# Substitutions in a minibinder against a Mucilaginibacter response regulator

The target is a response regulator from Mucilaginibacter, or possibly one domain of it: MCNLFVLEDDLVQQYIIKANLAQFKVFQDISYYENGSPLVDYLHANKTNPDCLPDMMFVDLEMPGVNGWKVLDELNKLNNSLCKQIIVYIITTSISLGDRMRALKYDFVREFISKPVTKQTYIEISRDAEKMVSGSPELEAS

The starting design is a 74-residue minibinder: NSFSESEEKEIKRIIVMLFKKMEASGGDLDEDEAEAKLEQIFKDQGIKDPEFRKRVKKKFKKYYKQFKAVEQDQ

The site on the target comprises helical residues Leu11, Val12, Gln13, Tyr15, Ile16, Ala19, Asn20, Lys119 and Tyr122, together with loop residues Asp9, Asp10, Glu34 and Pro116. The binder meets it with helix 1, helix 3 and the C-terminal loop. All structures, and all effects of substitutions on binding, are computed rather than measured. Each round modifies the working design, the best one so far, and is compared with it.

## Round 1: Val16Gln, Phe19Tyr, Lys20Gln and Tyr63Leu

Together, these substitutions are computed to be strongly unfavorable. In the starting design, binder Val16, Phe19 and Lys20 line helix 1 and between them cover target Leu11, Val12 and Tyr15. Binder Tyr63, on helix 3, hydrogen-bonds to target Asp10 and rests against Val12 and Gln13. The variant cannot be placed reliably on the target. Added polarity over a hydrophobic patch is a plausible cause, but this round cannot apportion the effect. The starting design is retained.

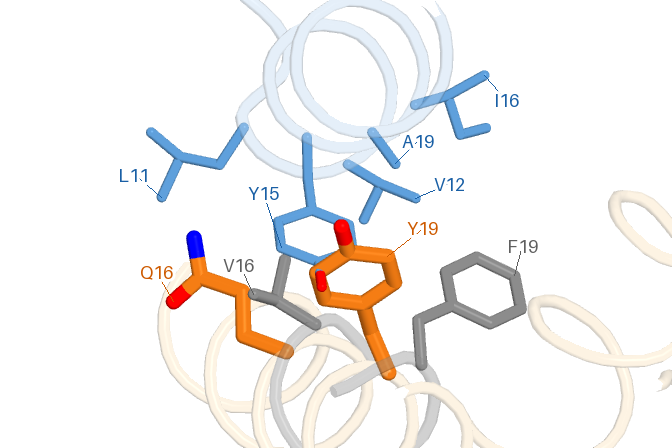
Phe19Tyr and Val16Gln near target Leu11, Val12, Tyr15, Ile16 and Ala19, with the variant laid onto the earlier pose and, as in all close-ups, old side chains gray, new ones orange and target residues blue. These views use one predicted model apiece and draw its polar contacts as dashes; some don't hold up in repeat predictions, and the text doesn't count them.

## Round 2: Phe19Tyr

With Phe19Tyr alone, the design is predicted to bind far worse. Binder Phe19 lies against target Val12 and Tyr15, whereas the tyrosine variant has no dependable binding arrangement. The only difference is a hydroxyl group, which suggests that this spot lacks either the room or a hydrogen-bond partner for it. This substitution could account for round 1 by itself, although that does not clear the other three. Phe19 stays.

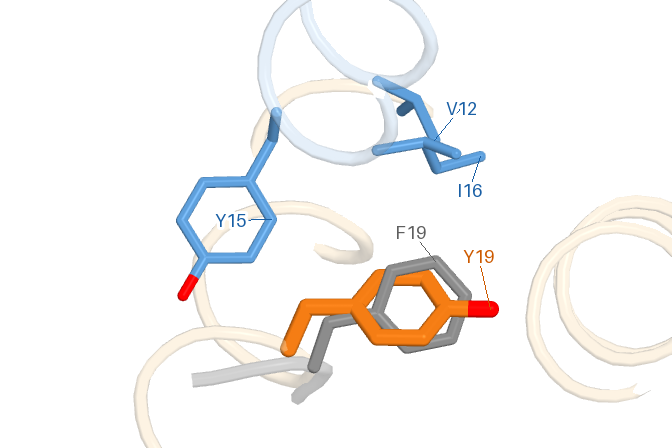
Phe19Tyr beside target Val12, Tyr15 and Ile16.

## Round 3: Ala69Val

Ala69Val is predicted to be neutral. Ala69, in the binder's C-terminal loop, sits against target Pro116, and valine only grazes that residue. The extra methyl groups apparently find no additional surface to bury in this pose, and the substitution is not adopted.

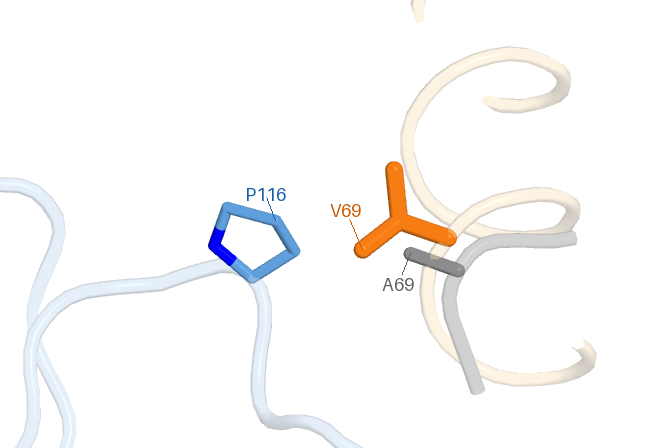
Ala69Val beside target Pro116.

## Round 4: Lys12Gln

Lys12Gln is computed to be favorable. Lys12, on binder helix 1, forms a salt bridge with target Asp10 and contacts Val12. Glutamine gives up the salt bridge but stays against both residues, extends its packing to target Leu11 and hydrogen-bonds to the Leu11 backbone. Binder Lys9 also gains a hydrogen bond to the backbone of target Asp9 and a salt bridge with Glu34, while binder Glu23 loses its packing against target Tyr15.

An exposed salt bridge often contributes little, because water solvates both charges well. The closer fit of the amide and the engagement of Lys9 probably outweigh it. This variant becomes the working design.

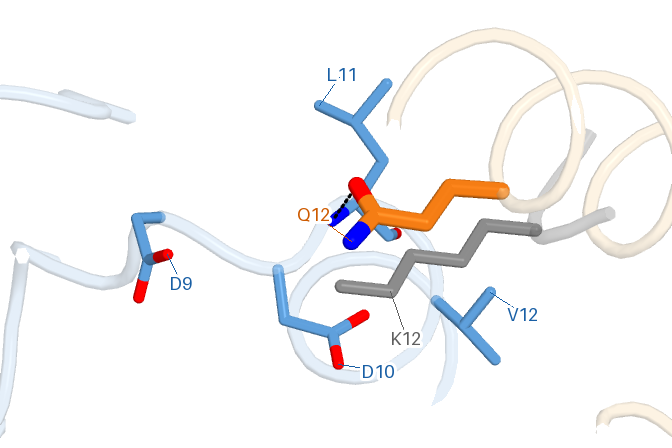
Lys12Gln beside target Asp9, Asp10, Leu11 and Val12.

## Round 5: Gln66Leu

The Gln66Leu variant is predicted to bind worse. Gln66, on binder helix 3, hydrogen-bonds to target Gln13. Leucine cannot form that bond and instead leans on target Pro116, while binder Lys9 gains contact with target Leu11. The added nonpolar contact does not appear to repay the loss of a polar partner for Gln13, so Gln66 is kept.

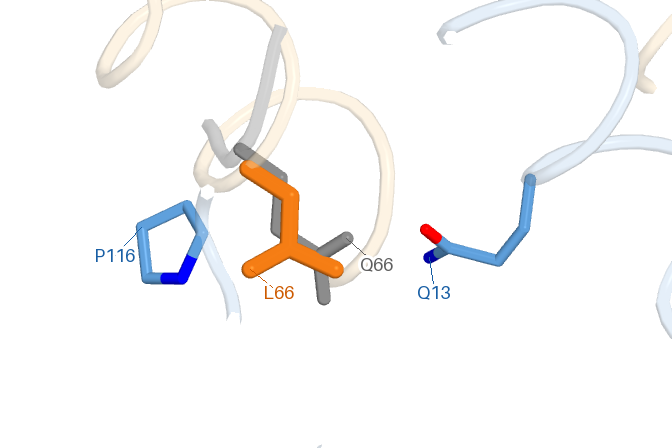
Gln66Leu beside target Gln13 and Pro116.

## Round 6: Arg13Lys, Glu23Asp, Tyr63Asn and Gln72Glu

This combination is predicted to be beneficial. The most visible change is at binder position 63, where tyrosine hydrogen-bonds to target Asp10. The smaller asparagine leaves Asp10, keeps contact with target Val12, reaches Ile16 and hydrogen-bonds to Gln13, a bond that binder Gln66 now relinquishes. Binder Lys59 forms a salt bridge with target Asp10, and binder Phe19 gains contact with target Ile16, although binder Glu8 comes close to the like charge of Asp10.

The other positions change little. Binder Lys13, like the arginine, only brushes target Leu11, binder Asp23 preserves the hydrogen bond to target Tyr15, and position 72 has no lasting contact either way. Removing the bulky ring may let the helices settle over target Ile16, but no variant isolates that effect. All four substitutions enter the working design.

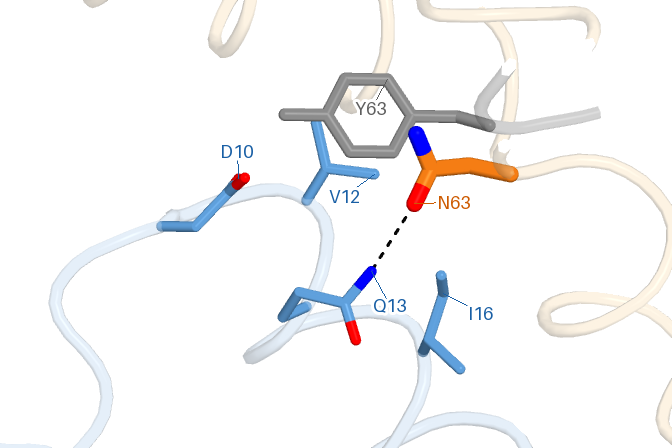
Tyr63Asn beside target Asp10, Val12, Gln13 and Ile16.

## Round 7: Gln74Asn

Gln74Asn is computed to have essentially no effect. Neither amide engages the target persistently from the binder's last position. Binder Glu71 picks up contact with target Lys119, without evident benefit, and the working design is unchanged.

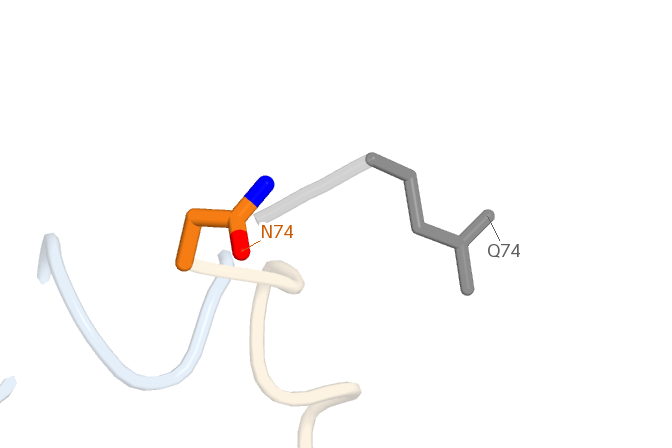
Gln74Asn, with the old binder laid onto the new pose and no target residue close enough to be drawn.

## Round 8: Asp73Ala

The prediction for Asp73Ala is neutral. Binder Asp73 forms a salt bridge with target Lys119 in the starting design, but by this stage it has no stable contact, and alanine has none either. There is thus apparently little to lose by removing the charge. Binder Glu8 also ceases to sit near target Asp10, with no clear gain. Asp73 remains.

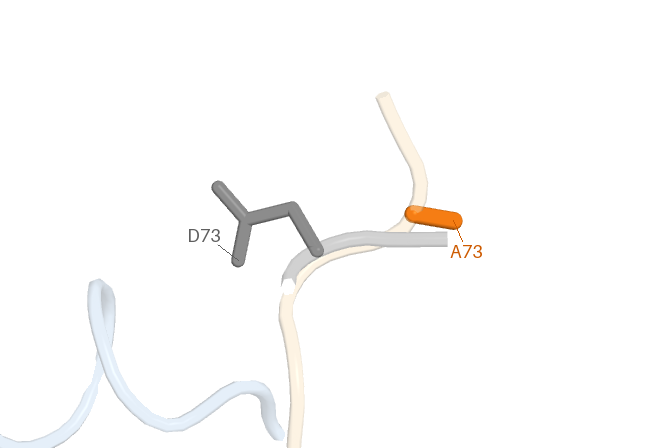
Asp73Ala, with the old binder laid onto the new pose and no target residue near enough to show.

## Round 9: Lys9Ser, Lys20Val, Gln66Ile and Ala69Glu

As a set, these substitutions are predicted to be strongly deleterious. Binder Lys9 bonds to the backbone of target Asp9, lies along Leu11 and pairs with Glu34, and the short serine keeps none of this. Binder Gln66 now contacts target Ile16 and Pro116 and makes a backbone hydrogen bond with Asn20, whereas isoleucine retains only Ile16.

Binder Val20 still touches target Tyr15. Binder Glu69 replaces alanine's packing against target Lys119 with a backbone hydrogen bond, and binder Asp73 moves against that lysine. The losses at positions 9 and 66 are the likeliest causes, though they are not separated here. The set is discarded.

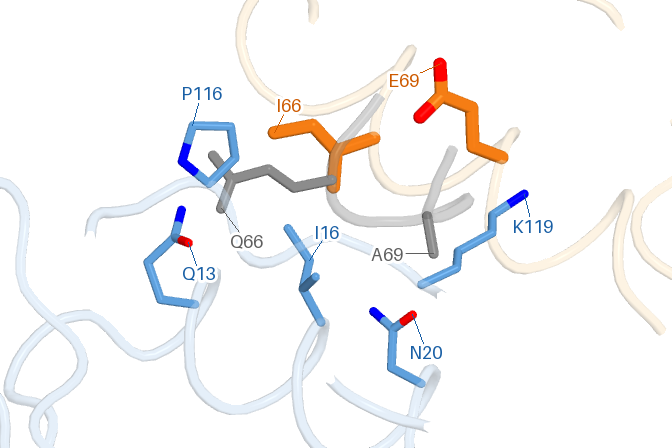
Gln66Ile and Ala69Glu among target Gln13, Ile16, Asn20, Pro116 and Lys119.

## Round 10: Asp23Leu

Asp23Leu is predicted to leave binding about the same. Asp23, on binder helix 1, hydrogen-bonds to target Tyr15, and leucine packs against that residue instead. Binder Glu8 again loses its proximity to target Asp10. Tyrosine offers both a hydroxyl and an aromatic face, so polar and nonpolar partners may serve about equally here. The working design keeps Asp23.

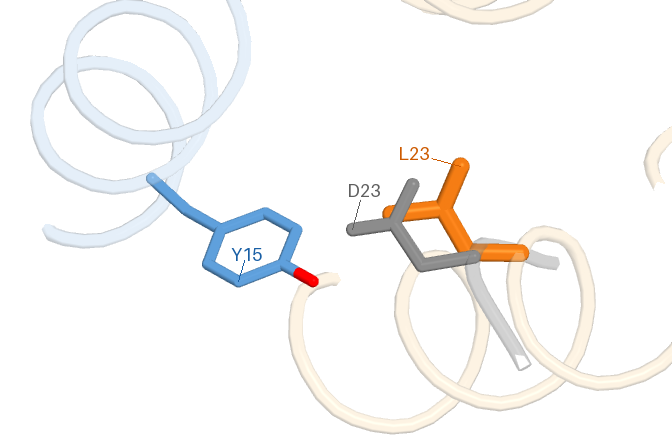
Asp23Leu beside target Tyr15.

## Round 11: Ala69Val

Made in the current working design, Ala69Val is computed to be favorable. Binder Ala69 now lies against target Lys119, rather than Pro116 as in round 3, and valine reaches target Tyr122. A branched nonpolar side chain suits that aromatic surface. The intervening substitutions seem to have repositioned the loop, which would explain why a previously neutral change now helps. Val69 is carried forward.

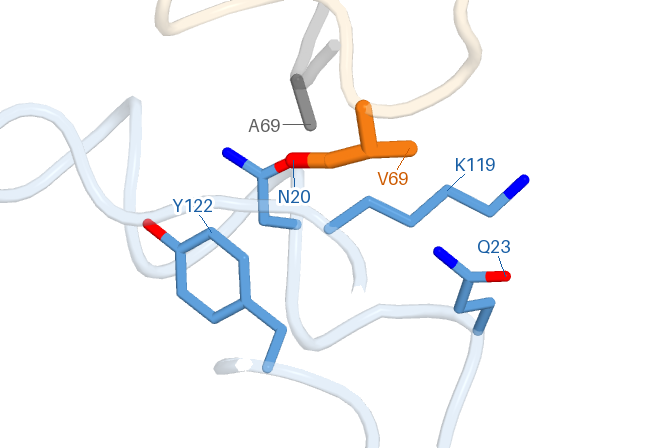
Ala69Val among target Asn20, Gln23, Lys119 and Tyr122.

## Round 12: Lys9Met, Ile15Tyr, Phe19Val and Asn63Thr

This variant is predicted to bind far worse. In the working design, binder Ile15, Phe19 and Asn63 all converge on target Val12, with Phe19 also covering target Tyr15 and Ile16, and Asn63 bonding to target Gln13. After substitution, no reliable pose emerges, so the new contacts are unknown. Tyrosine might crowd the center, valine might underfill it, and methionine cannot reproduce the salt bridge from binder Lys9 to target Glu34. None can be singled out, and none is adopted.

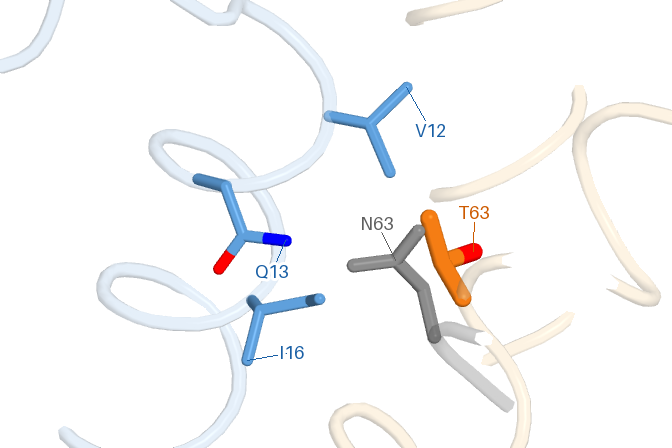
Asn63Thr beside target Val12, Gln13 and Ile16.

## Round 13: Gln66Glu

Gln66Glu is predicted to be neutral. Binder Glu66 preserves glutamine's packing against target Ile16 and Pro116 and the backbone hydrogen bond with Asn20. The two side chains have nearly the same shape. Taken with the leucine result, this suggests that a long polar side chain matters more here than its charge. Gln66 is retained.

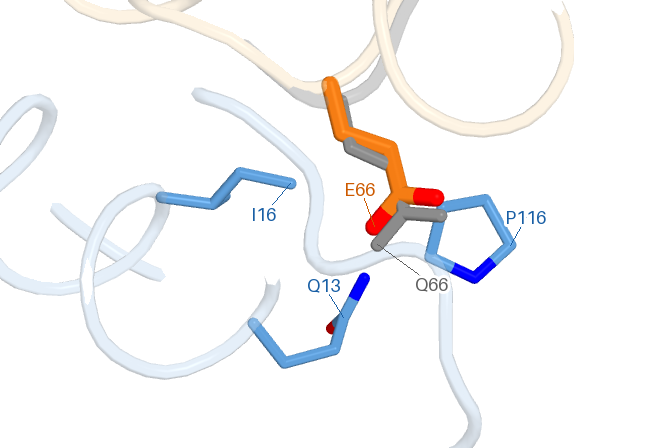
Gln66Glu beside target Gln13, Ile16 and Pro116.

## Round 14: Lys9Arg

No appreciable change is computed for Lys9Arg. Binder Arg9 keeps the contact with target Leu11 and the salt bridge with Glu34, but lacks lysine's hydrogen bond to the Asp9 backbone. Binder Asp23 also loses its packing against target Tyr15. Either long, positively charged side chain appears adequate at position 9, and lysine stays.

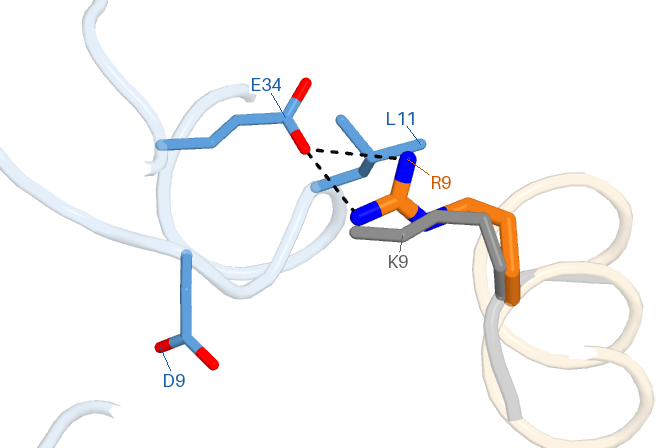
Lys9Arg beside target Asp9, Leu11 and Glu34.

## Round 15: Asp23Tyr

Asp23Tyr is computed to be unfavorable. Binder Asp23 both bonds to and packs against target Tyr15, whereas the new ring lies on target Ala19. Binder Val69 also loses contact with target Tyr122. Since leucine is tolerated at position 23, the missing hydrogen bond is an unlikely explanation by itself. More plausibly, the bulky ring abandons Tyr15 and disturbs the fit elsewhere. The substitution is rejected.

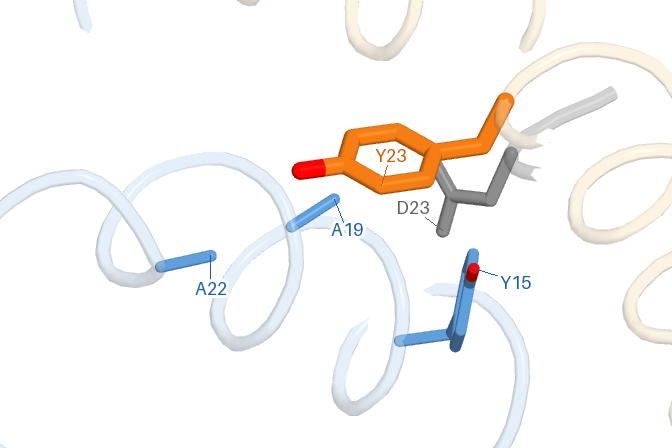
Asp23Tyr beside target Tyr15, Ala19 and Ala22.

## Round 16: Lys9Arg, Gln12Glu, Val16Met and Phe67Met

These four substitutions together are predicted to be strongly deleterious. Binder Arg9 reproduces lysine's contacts and is neutral alone in round 14, which points toward the others. Binder Glu12 keeps the hydrogen bond to the backbone of target Leu11, but no longer packs against that residue and places a negative charge near target Asp10. Binder Met16 holds target Leu11 and Tyr15 but loses Val12. On helix 3, binder Met67 retains phenylalanine's contacts with target Tyr15 and Ala19 and adds Ile16. Charge repulsion and poorer coverage of Val12 are both credible causes. The working design is unchanged.

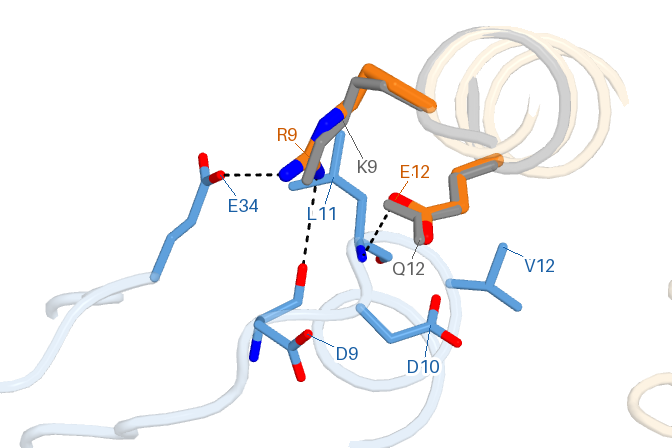
Gln12Glu and Lys9Arg among target Asp9, Asp10, Leu11, Val12 and Glu34.

## The final design

The best design overall is that of round 11, carrying Lys12Gln, Arg13Lys, Glu23Asp, Tyr63Asn, Ala69Val and Gln72Glu. It is predicted to bind far better than the starting design, and its interface is modelled with confidence.

Final sequence: NSFSESEEKEIQKIIVMLFKKMDASGGDLDEDEAEAKLEQIFKDQGIKDPEFRKRVKKKFKKNYKQFKVVEEDQ

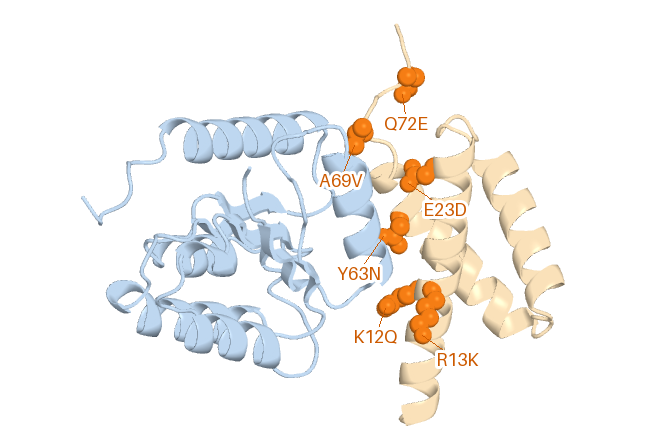
The whole final complex, with the target pale blue, the binder pale orange and side chains that differ from the start shown as orange spheres.

## What the predictions favor at this site

The predictions favor nonpolar coverage of target Leu11, Val12, Tyr15, Ile16 and Ala19, supplied by binder Ile15, Val16, Phe19 and Phe67. The evidence is firmest for Phe19, where even an added hydroxyl is strongly unfavorable. The other three are varied only in combinations.

At the target's acidic edge, they favor a neutral amide at binder position 12 that bonds to the backbone of target Leu11, and lysine or arginine at position 9 to pair with target Glu34. Binder Lys59 complements target Asp10. On helix 3, Asn63 partners target Gln13, although its benefit is seen only within a group, and position 66 accepts glutamine or glutamate. Valine at position 69 helps when it can reach target Tyr122. Position 23 accepts aspartate or leucine against target Tyr15, and the substitutions tried at positions 73 and 74 make little difference.

The predictions argue against tyrosine at binder positions 19 and 23 and leucine at 66. With less certainty, they also disfavor a short side chain at position 9 and a negative charge at position 12, beside target Asp10.